User: How does this 79-residue minibinder sit on its target, a PadR family transcriptional regulator from a Candidatus Bathyarchaeota archaeon?

Target: MSENTHSELRRRFVRSFLDLIVLRMLLDEPLWGYRIMSRMMEAYGIKVGPPVIYPLLESLESEGLLECNEIYEGKRKRKVYNTTPLGVEKIKQFADVLGEFSGSV

Starting design: DEEEEEEEEEEEEEEIEEKAEKIAKKLAKLFVKLFAEDEDEEDKEEAIEAMTASFYKFFRDIFRFAASQERRARLRRLQ

Folding the sequences together gives this model.
Amino acid sequence: MSENTHSELRRRFVRSFLDLIVLRMLLDEPLWGYRIMSRMMEAYGIKVGPPVIYPLLESLESEGLLECNEIYEGKRKRKVYNTTPLGVEKIKQFADVLGEFSGSV
Amino acid sequence: DEEEEEEEEEEEEEEIEEKAEKIAKKLAKLFVKLFAEDEDEEDKEEAIEAMTASFYKFFRDIFRFAASQERRARLRRLQ
Repeated sequence: MSENTHSELRRRFVRSFLDLIVLRMLLDEPLWGYRIMSRMMEAYGIKVGPPVIYPLLESLESEGLLECNEIYEGKRKRKVYNTTPLGVEKIKQFADVLGEFSGSV
Repeated sequence: DEEEEEEEEEEEEEEIEEKAEKIAKKLAKLFVKLFAEDEDEEDKEEAIEAMTASFYKFFRDIFRFAASQERRARLRRLQ
């Protein structure tokens, strides 16, 4: 029961901040969708599958927060995403909002 | 000047860690209240600790990044 509760709470955390988590992660290195999902499992212990991650990536790209490039791994082409300067600005805006909440009380 | 800059970075890191911890604990308590209210008090305390750790790591990383960007921008303006 408590293990199920912890898993649900962690899942809600990830879903609440998913776009920002992805934007921050893709500043460190460009990644493709499967690699992003793998990193989510490693970092947070939560499976975030293709029906969630790929629409998010497309949405962030359409907003200009991510950009997509094609690279080759051997003969395979992969779409790799990285965070843009606009994405950096969004992270900084989030940090400002968080900072305001730390000062309350 | 380099020694003073290192001391400023150490103080900034301490402030970042304190902010991240305070916010992480506040949000963890809120999440448990909103989504796990029916659990035993012992289970709630465990959930708060686990959630605090998750929130702390993420918020600390966000604050570190923002501080790094602000420091670079400030240095450019002084030049």

Expert: It lays two helices across a largely hydrophobic surface. On the second, M51, F55, F58, F59, I62, F63 and F65 cover a stretch including target F13, F17, I91, F94 and L98, while D61 forms a salt bridge with target R24. On the first, F31 and F35 meet target R12, and I23 meets target S102. All structures and binding effects here are computed, and only experiments could confirm them. Each round is compared with the reference, the best design so far.

User: Round 1 tries M51->W and A66->I. M51 rests on target L9, R10 and F13, and A66 grazes target A95. What happens?

Expert: Predicted affinity decreases. No reliable pose emerges, so crowding by either larger side chain is only a guess.

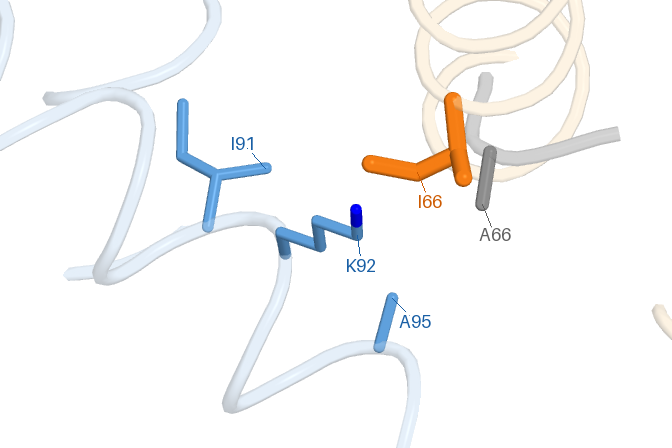
A66->I near target I91, K92 and A95, with the old side chain gray, the new one orange and target residues blue. Only one of the repeated predictions is pictured each time, with dashes for its possible hydrogen bonds; a bond that most other predictions lack is treated as absent in the text.

User: Round 2 pairs M51->Y with F55->L, where F55 touches target F13 and F17.

Expert: This is a poorer predicted binder. Y51 hydrogen-bonds to the backbone of target H6 and L55 keeps both neighbours, but D61 loses its salt bridge, which may outweigh the gain.

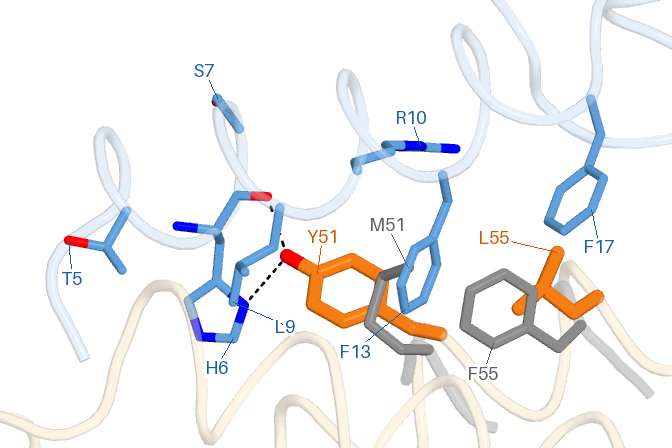
M51->Y and F55->L with target H6, L9, F13 and F17.

User: Round 3 is A50->E and I62->V. A50 has no stable partner, while I62 touches target R24, I91, F94 and A95.

Expert: Computed binding goes down. E50 hydrogen-bonds to target H6, and V62 retains only F94 and A95. Placing a charge at the interface could be costly, but the two effects cannot be separated.

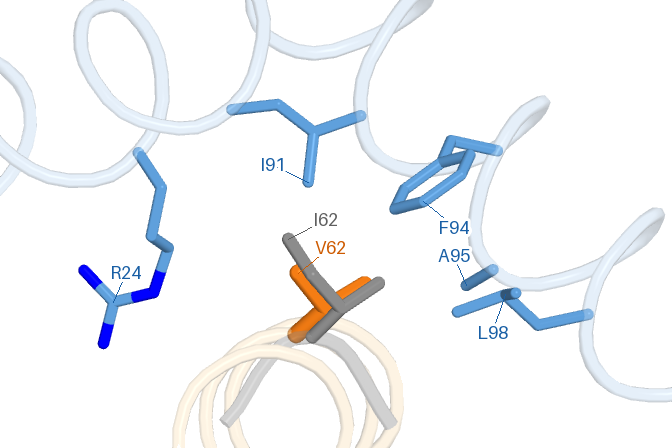
I62->V with target R24, I91, F94 and A95.

User: What about E46->Y and F65->N in round 4? E46 brushes target S2 and H6, and F65 lies against target L27, V88 and I91.

Expert: The predicted effect is strongly negative, with no dependable pose. A small polar asparagine is probably a poor cover for that hydrophobic patch, though Y46 may contribute.

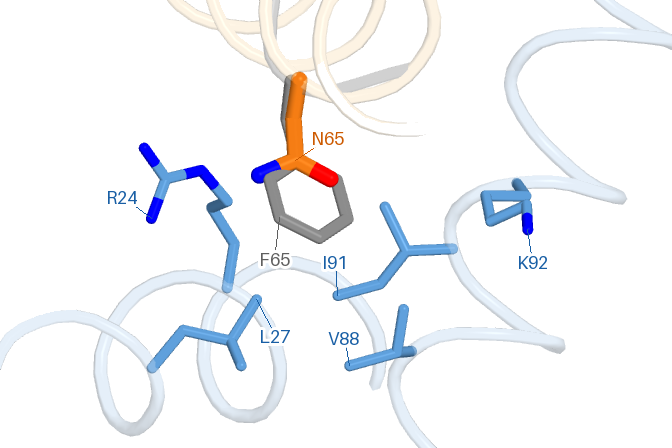
F65->N laid onto the earlier design's pose, with target L27, V88 and I91.

User: Round 5 brings I23->Y and I62->L. I23 contacts target L98 and S102, and I62 sits against target F94 and its neighbours.

Expert: Predicted affinity decreases sharply, and the binder's placement becomes uncertain. Tyrosine may be too bulky, or leucine's different branching may fit badly.

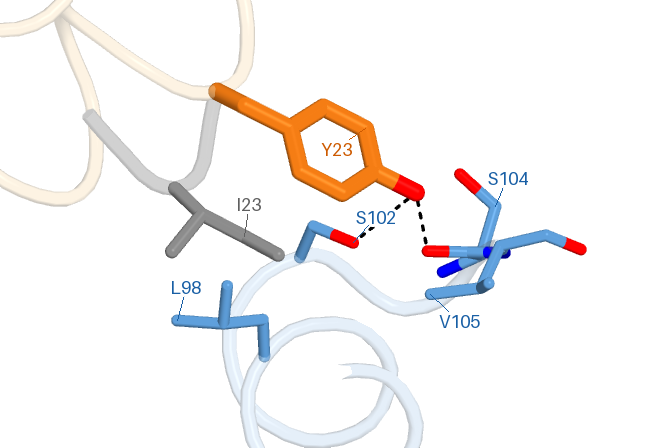
I23->Y near target L98, S102 and V105.

User: Round 6 makes K19->Q and F55->W. K19 just reaches target S102, and F55 lies on target F13 and F17.

Expert: The modelled interaction gets weaker. Without a trustworthy pose, I can only suspect that tryptophan is too large there.

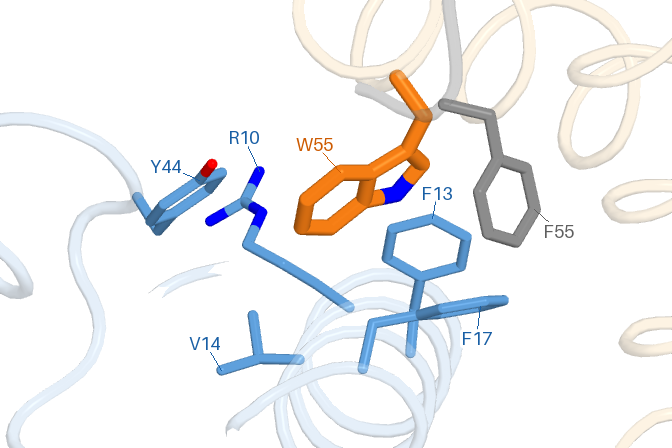
F55->W near target F13, V14 and F17.

User: Round 7 combines L27->I with I62->V. Binder L27 has no lasting contact, and I62 touches target R24, I91, F94 and A95.

Expert: This is a better predicted binder, and it becomes the reference. I27 reaches target F101, V62 keeps F94 and A95, and K57 gains target Y44. Since valine also appeared in round 3, the partner change seems to matter, perhaps through the added hydrophobic packing on F101.

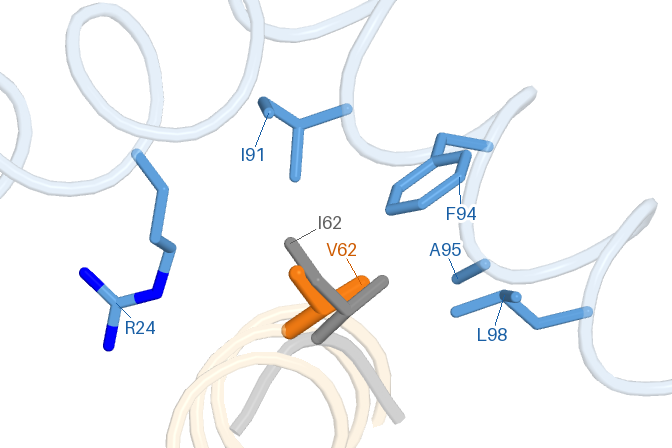
I62->V with target F94, A95 and L98.

User: Round 8 tries F31->E and V62->E. F31 leans on target R12, and V62 on target F94 and A95.

Expert: Computed binding goes down steeply, and no convincing pose remains. Glutamate could in principle pair with R12, but burying a charge beside F94 is likely expensive.

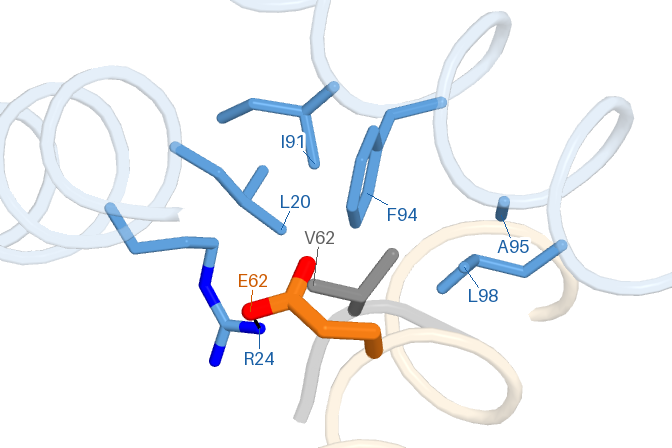
V62->E near target R24, F94 and A95.

User: Round 9 is F58->Y and F63->L. F58 nestles among target F17, L20, I21, R24, Y44 and F94, while F63 covers target A95, L98 and G99.

Expert: The modelled interaction gets much weaker. Y58 hydrogen-bonds to the backbone of target L20 and I21 but loses F17 and R24, and L63 only skims A95. The new bonds apparently cannot repay the lost packing.

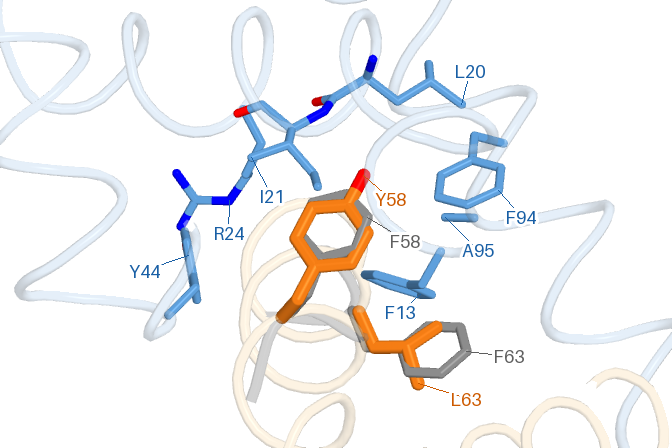
F58->Y and F63->L with target L20, I21, F94 and A95.

User: And L30->A with F58->V in round 10? L30 lightly touches target F101, and F58 fills that same pocket.

Expert: Predicted affinity decreases greatly. A30 has no stable contact, and V58 keeps only target I21 and Y44. Valine probably leaves much of the pocket empty.

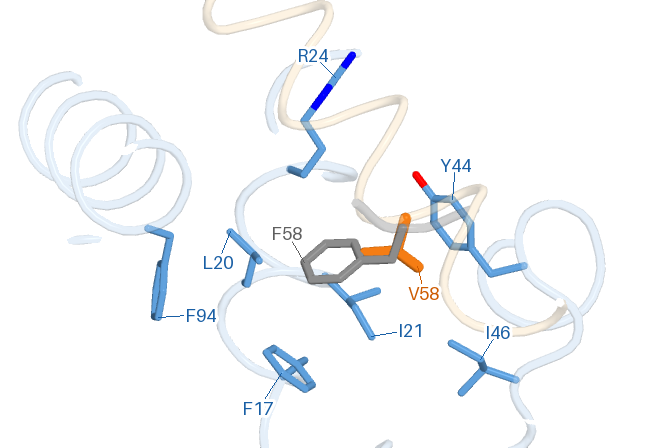
F58->V with target F17, I21, Y44 and F94.

User: Round 11 has F35->Y and F65->R. F35 contacts target L9 and R12, and F65 contacts target R24, L27, V88 and I91.

Expert: The result is a much poorer predicted binder, in a shifted pose. Y35 keeps its partners. R65 hydrogen-bonds to the backbone of target L27 but leaves R24, V88 and I91. As with asparagine, a polar group seems ill suited to this patch.

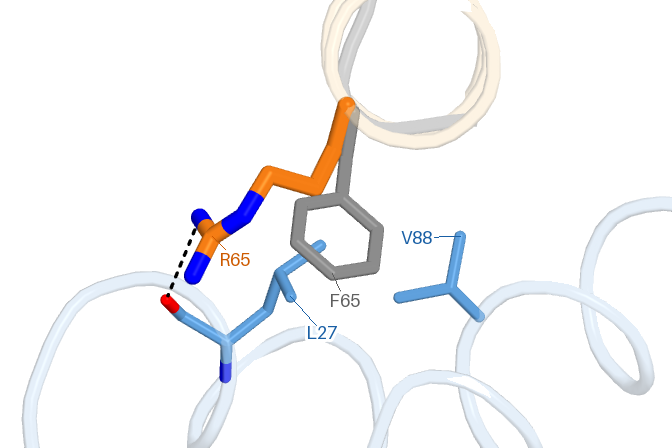
F65->R with target L27 and V88, the old binder laid onto the new pose.

User: Round 12 makes L30->I and E46->Q. L30 grazes target F101, and E46 rests on target M1.

Expert: The predicted effect is large and negative. I30 loses its contact, Q46 scarcely reaches M1, and F55 leaves target F17. These modest shifts do not explain so large a drop.

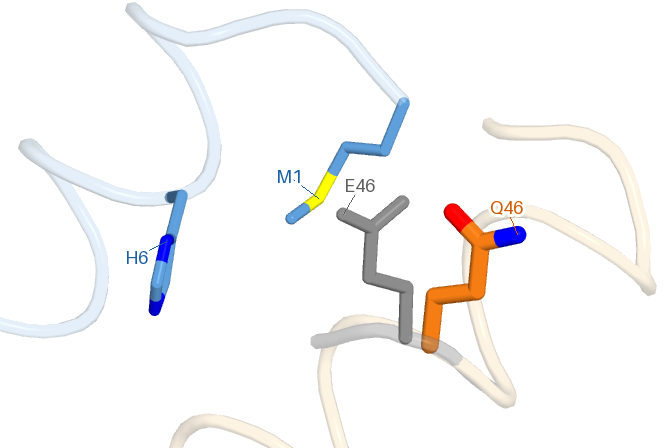
E46->Q with target M1 and H6.

User: Round 13 tries F35->V and D43->V. F35 sits on target L9 and R12, and D43 on target M1.

Expert: Computed binding goes down. V35 keeps both partners, V43 merely brushes target S2, and E39 loses its hydrogen bond to target T5. That end of the interface may be looser.

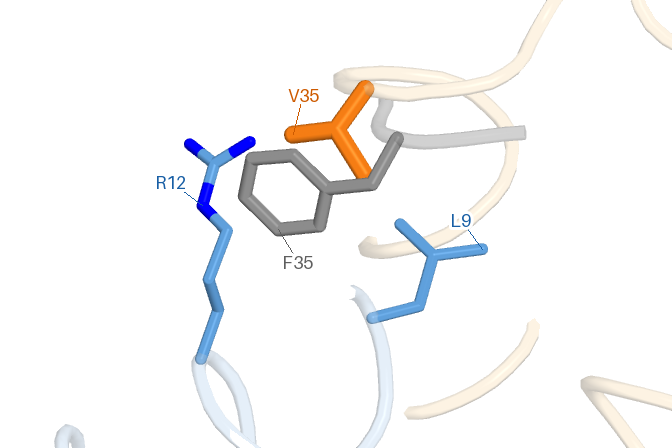
F35->V with target L9 and R12.

User: Round 14 is I23->A and A50->L. I23 touches target L98, F101 and S102, while A50 has no regular partner.

Expert: Predicted affinity increases, making this the reference. A23 keeps F101 and S102, L50 settles against target H6, and K57 gains a hydrogen bond to the backbone of target A43. Alanine may let the helix sit closer, and leucine adds packing without glutamate's charge, but neither change is tested alone.

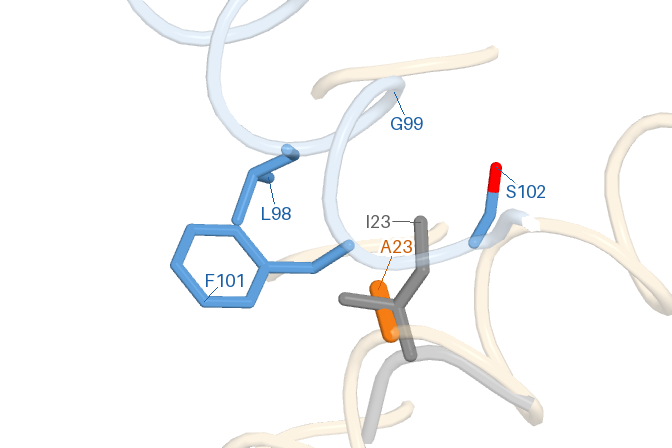
I23->A with target L98, F101 and S102.

User: Round 15 pairs F35->N with F58->V. F35 meets target L9 and R12, and F58 occupies the pocket by target F17 and F94.

Expert: The modelled interaction gets far weaker. N35 loses R12, and V58 again holds only target I21 and Y44. Both losses of aromatic packing could contribute.

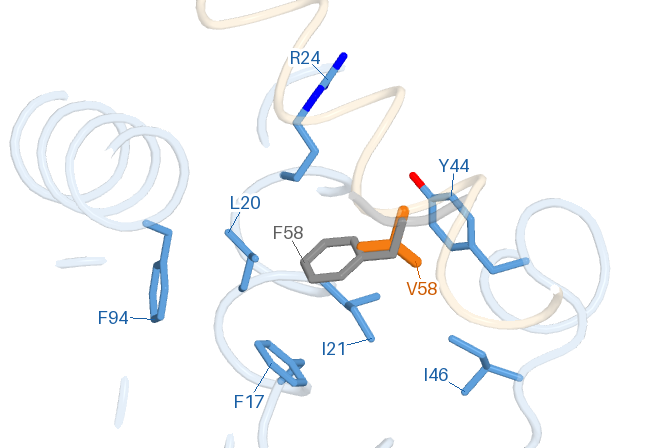
F58->V with target L20, I21, Y44 and F94.

User: Round 16 combines K26->R with F58->V in that pocket. K26 lies against target F101.

Expert: Computed binding goes down heavily. R26 adds a hydrogen bond to the backbone of F101, while V58 touches target F13, I21 and Y44 but misses F94. Similar drops alongside different partner changes point to valine as the likely cause.

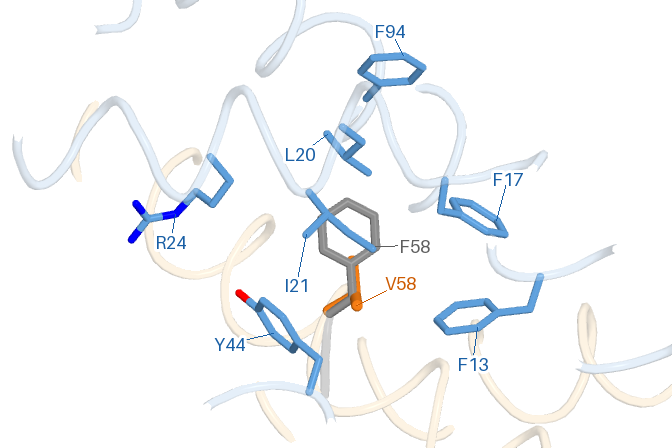
F58->V with target F13, I21, Y44 and F94.

User: Round 17 tries E39->Y and D43->H. E39 hydrogen-bonds to target T5, and D43 to the backbone of target M1.

Expert: Predicted affinity is essentially unchanged, so the reference stays. Y39 bonds to the backbone of T5 and packs against target H6, which H43 hardly reaches. Gains and losses may cancel at this edge.

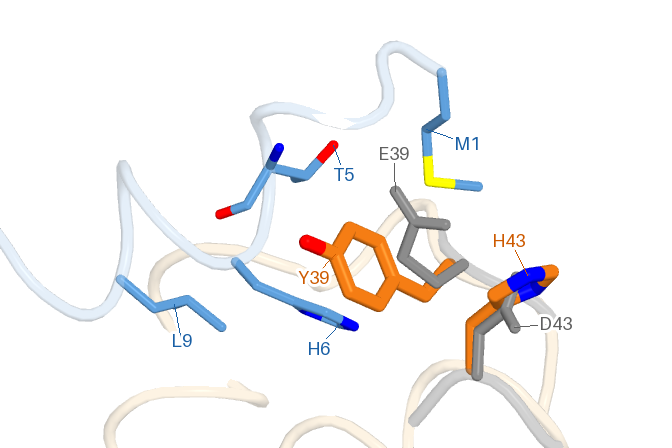
E39->Y and D43->H with target M1, T5 and H6.

User: Which design comes out best, and what does this target want?

Expert: The round 14 design, carrying I23->A, L27->I, A50->L and I62->V, is a far better predicted binder than the start, with a confidently modelled interface.

Its sequence: DEEEEEEEEEEEEEEIEEKAEKAAKKIAKLFVKLFAEDEDEEDKEEAIELMTASFYKFFRDVFRFAASQERRARLRRLQ

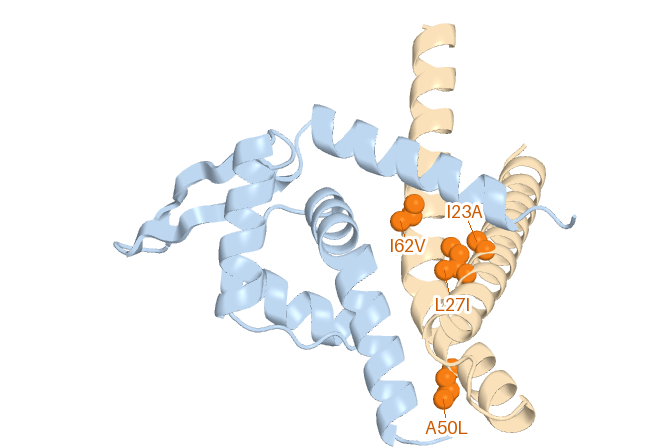
The whole final complex, with the target pale blue, the binder pale orange and side chains that differ from the start as orange spheres.

The predictions favor a hydrophobic, phenylalanine-rich face. The clearest cases are binder F58, in the pocket lined by target F17, L20, I21 and F94, and binder F65, over target L27, V88 and I91. F31, F35, M51, F55, F59 and F63 complete that face.

Around it, they favor compact nonpolar side chains: alanine at 23 with leucine at 50, and isoleucine at 27 with valine at 62, each supported only as a pair. Polar contacts suit the rim, where 39 and 43 tolerate some variation.

They disfavor shrinking or adding a hydroxyl to 58, polar groups at 62 or 65, and bulkier rings at 23, 51 or 55, though all were tested alongside other changes. A new hydrogen bond seldom appears to make up for lost hydrophobic packing.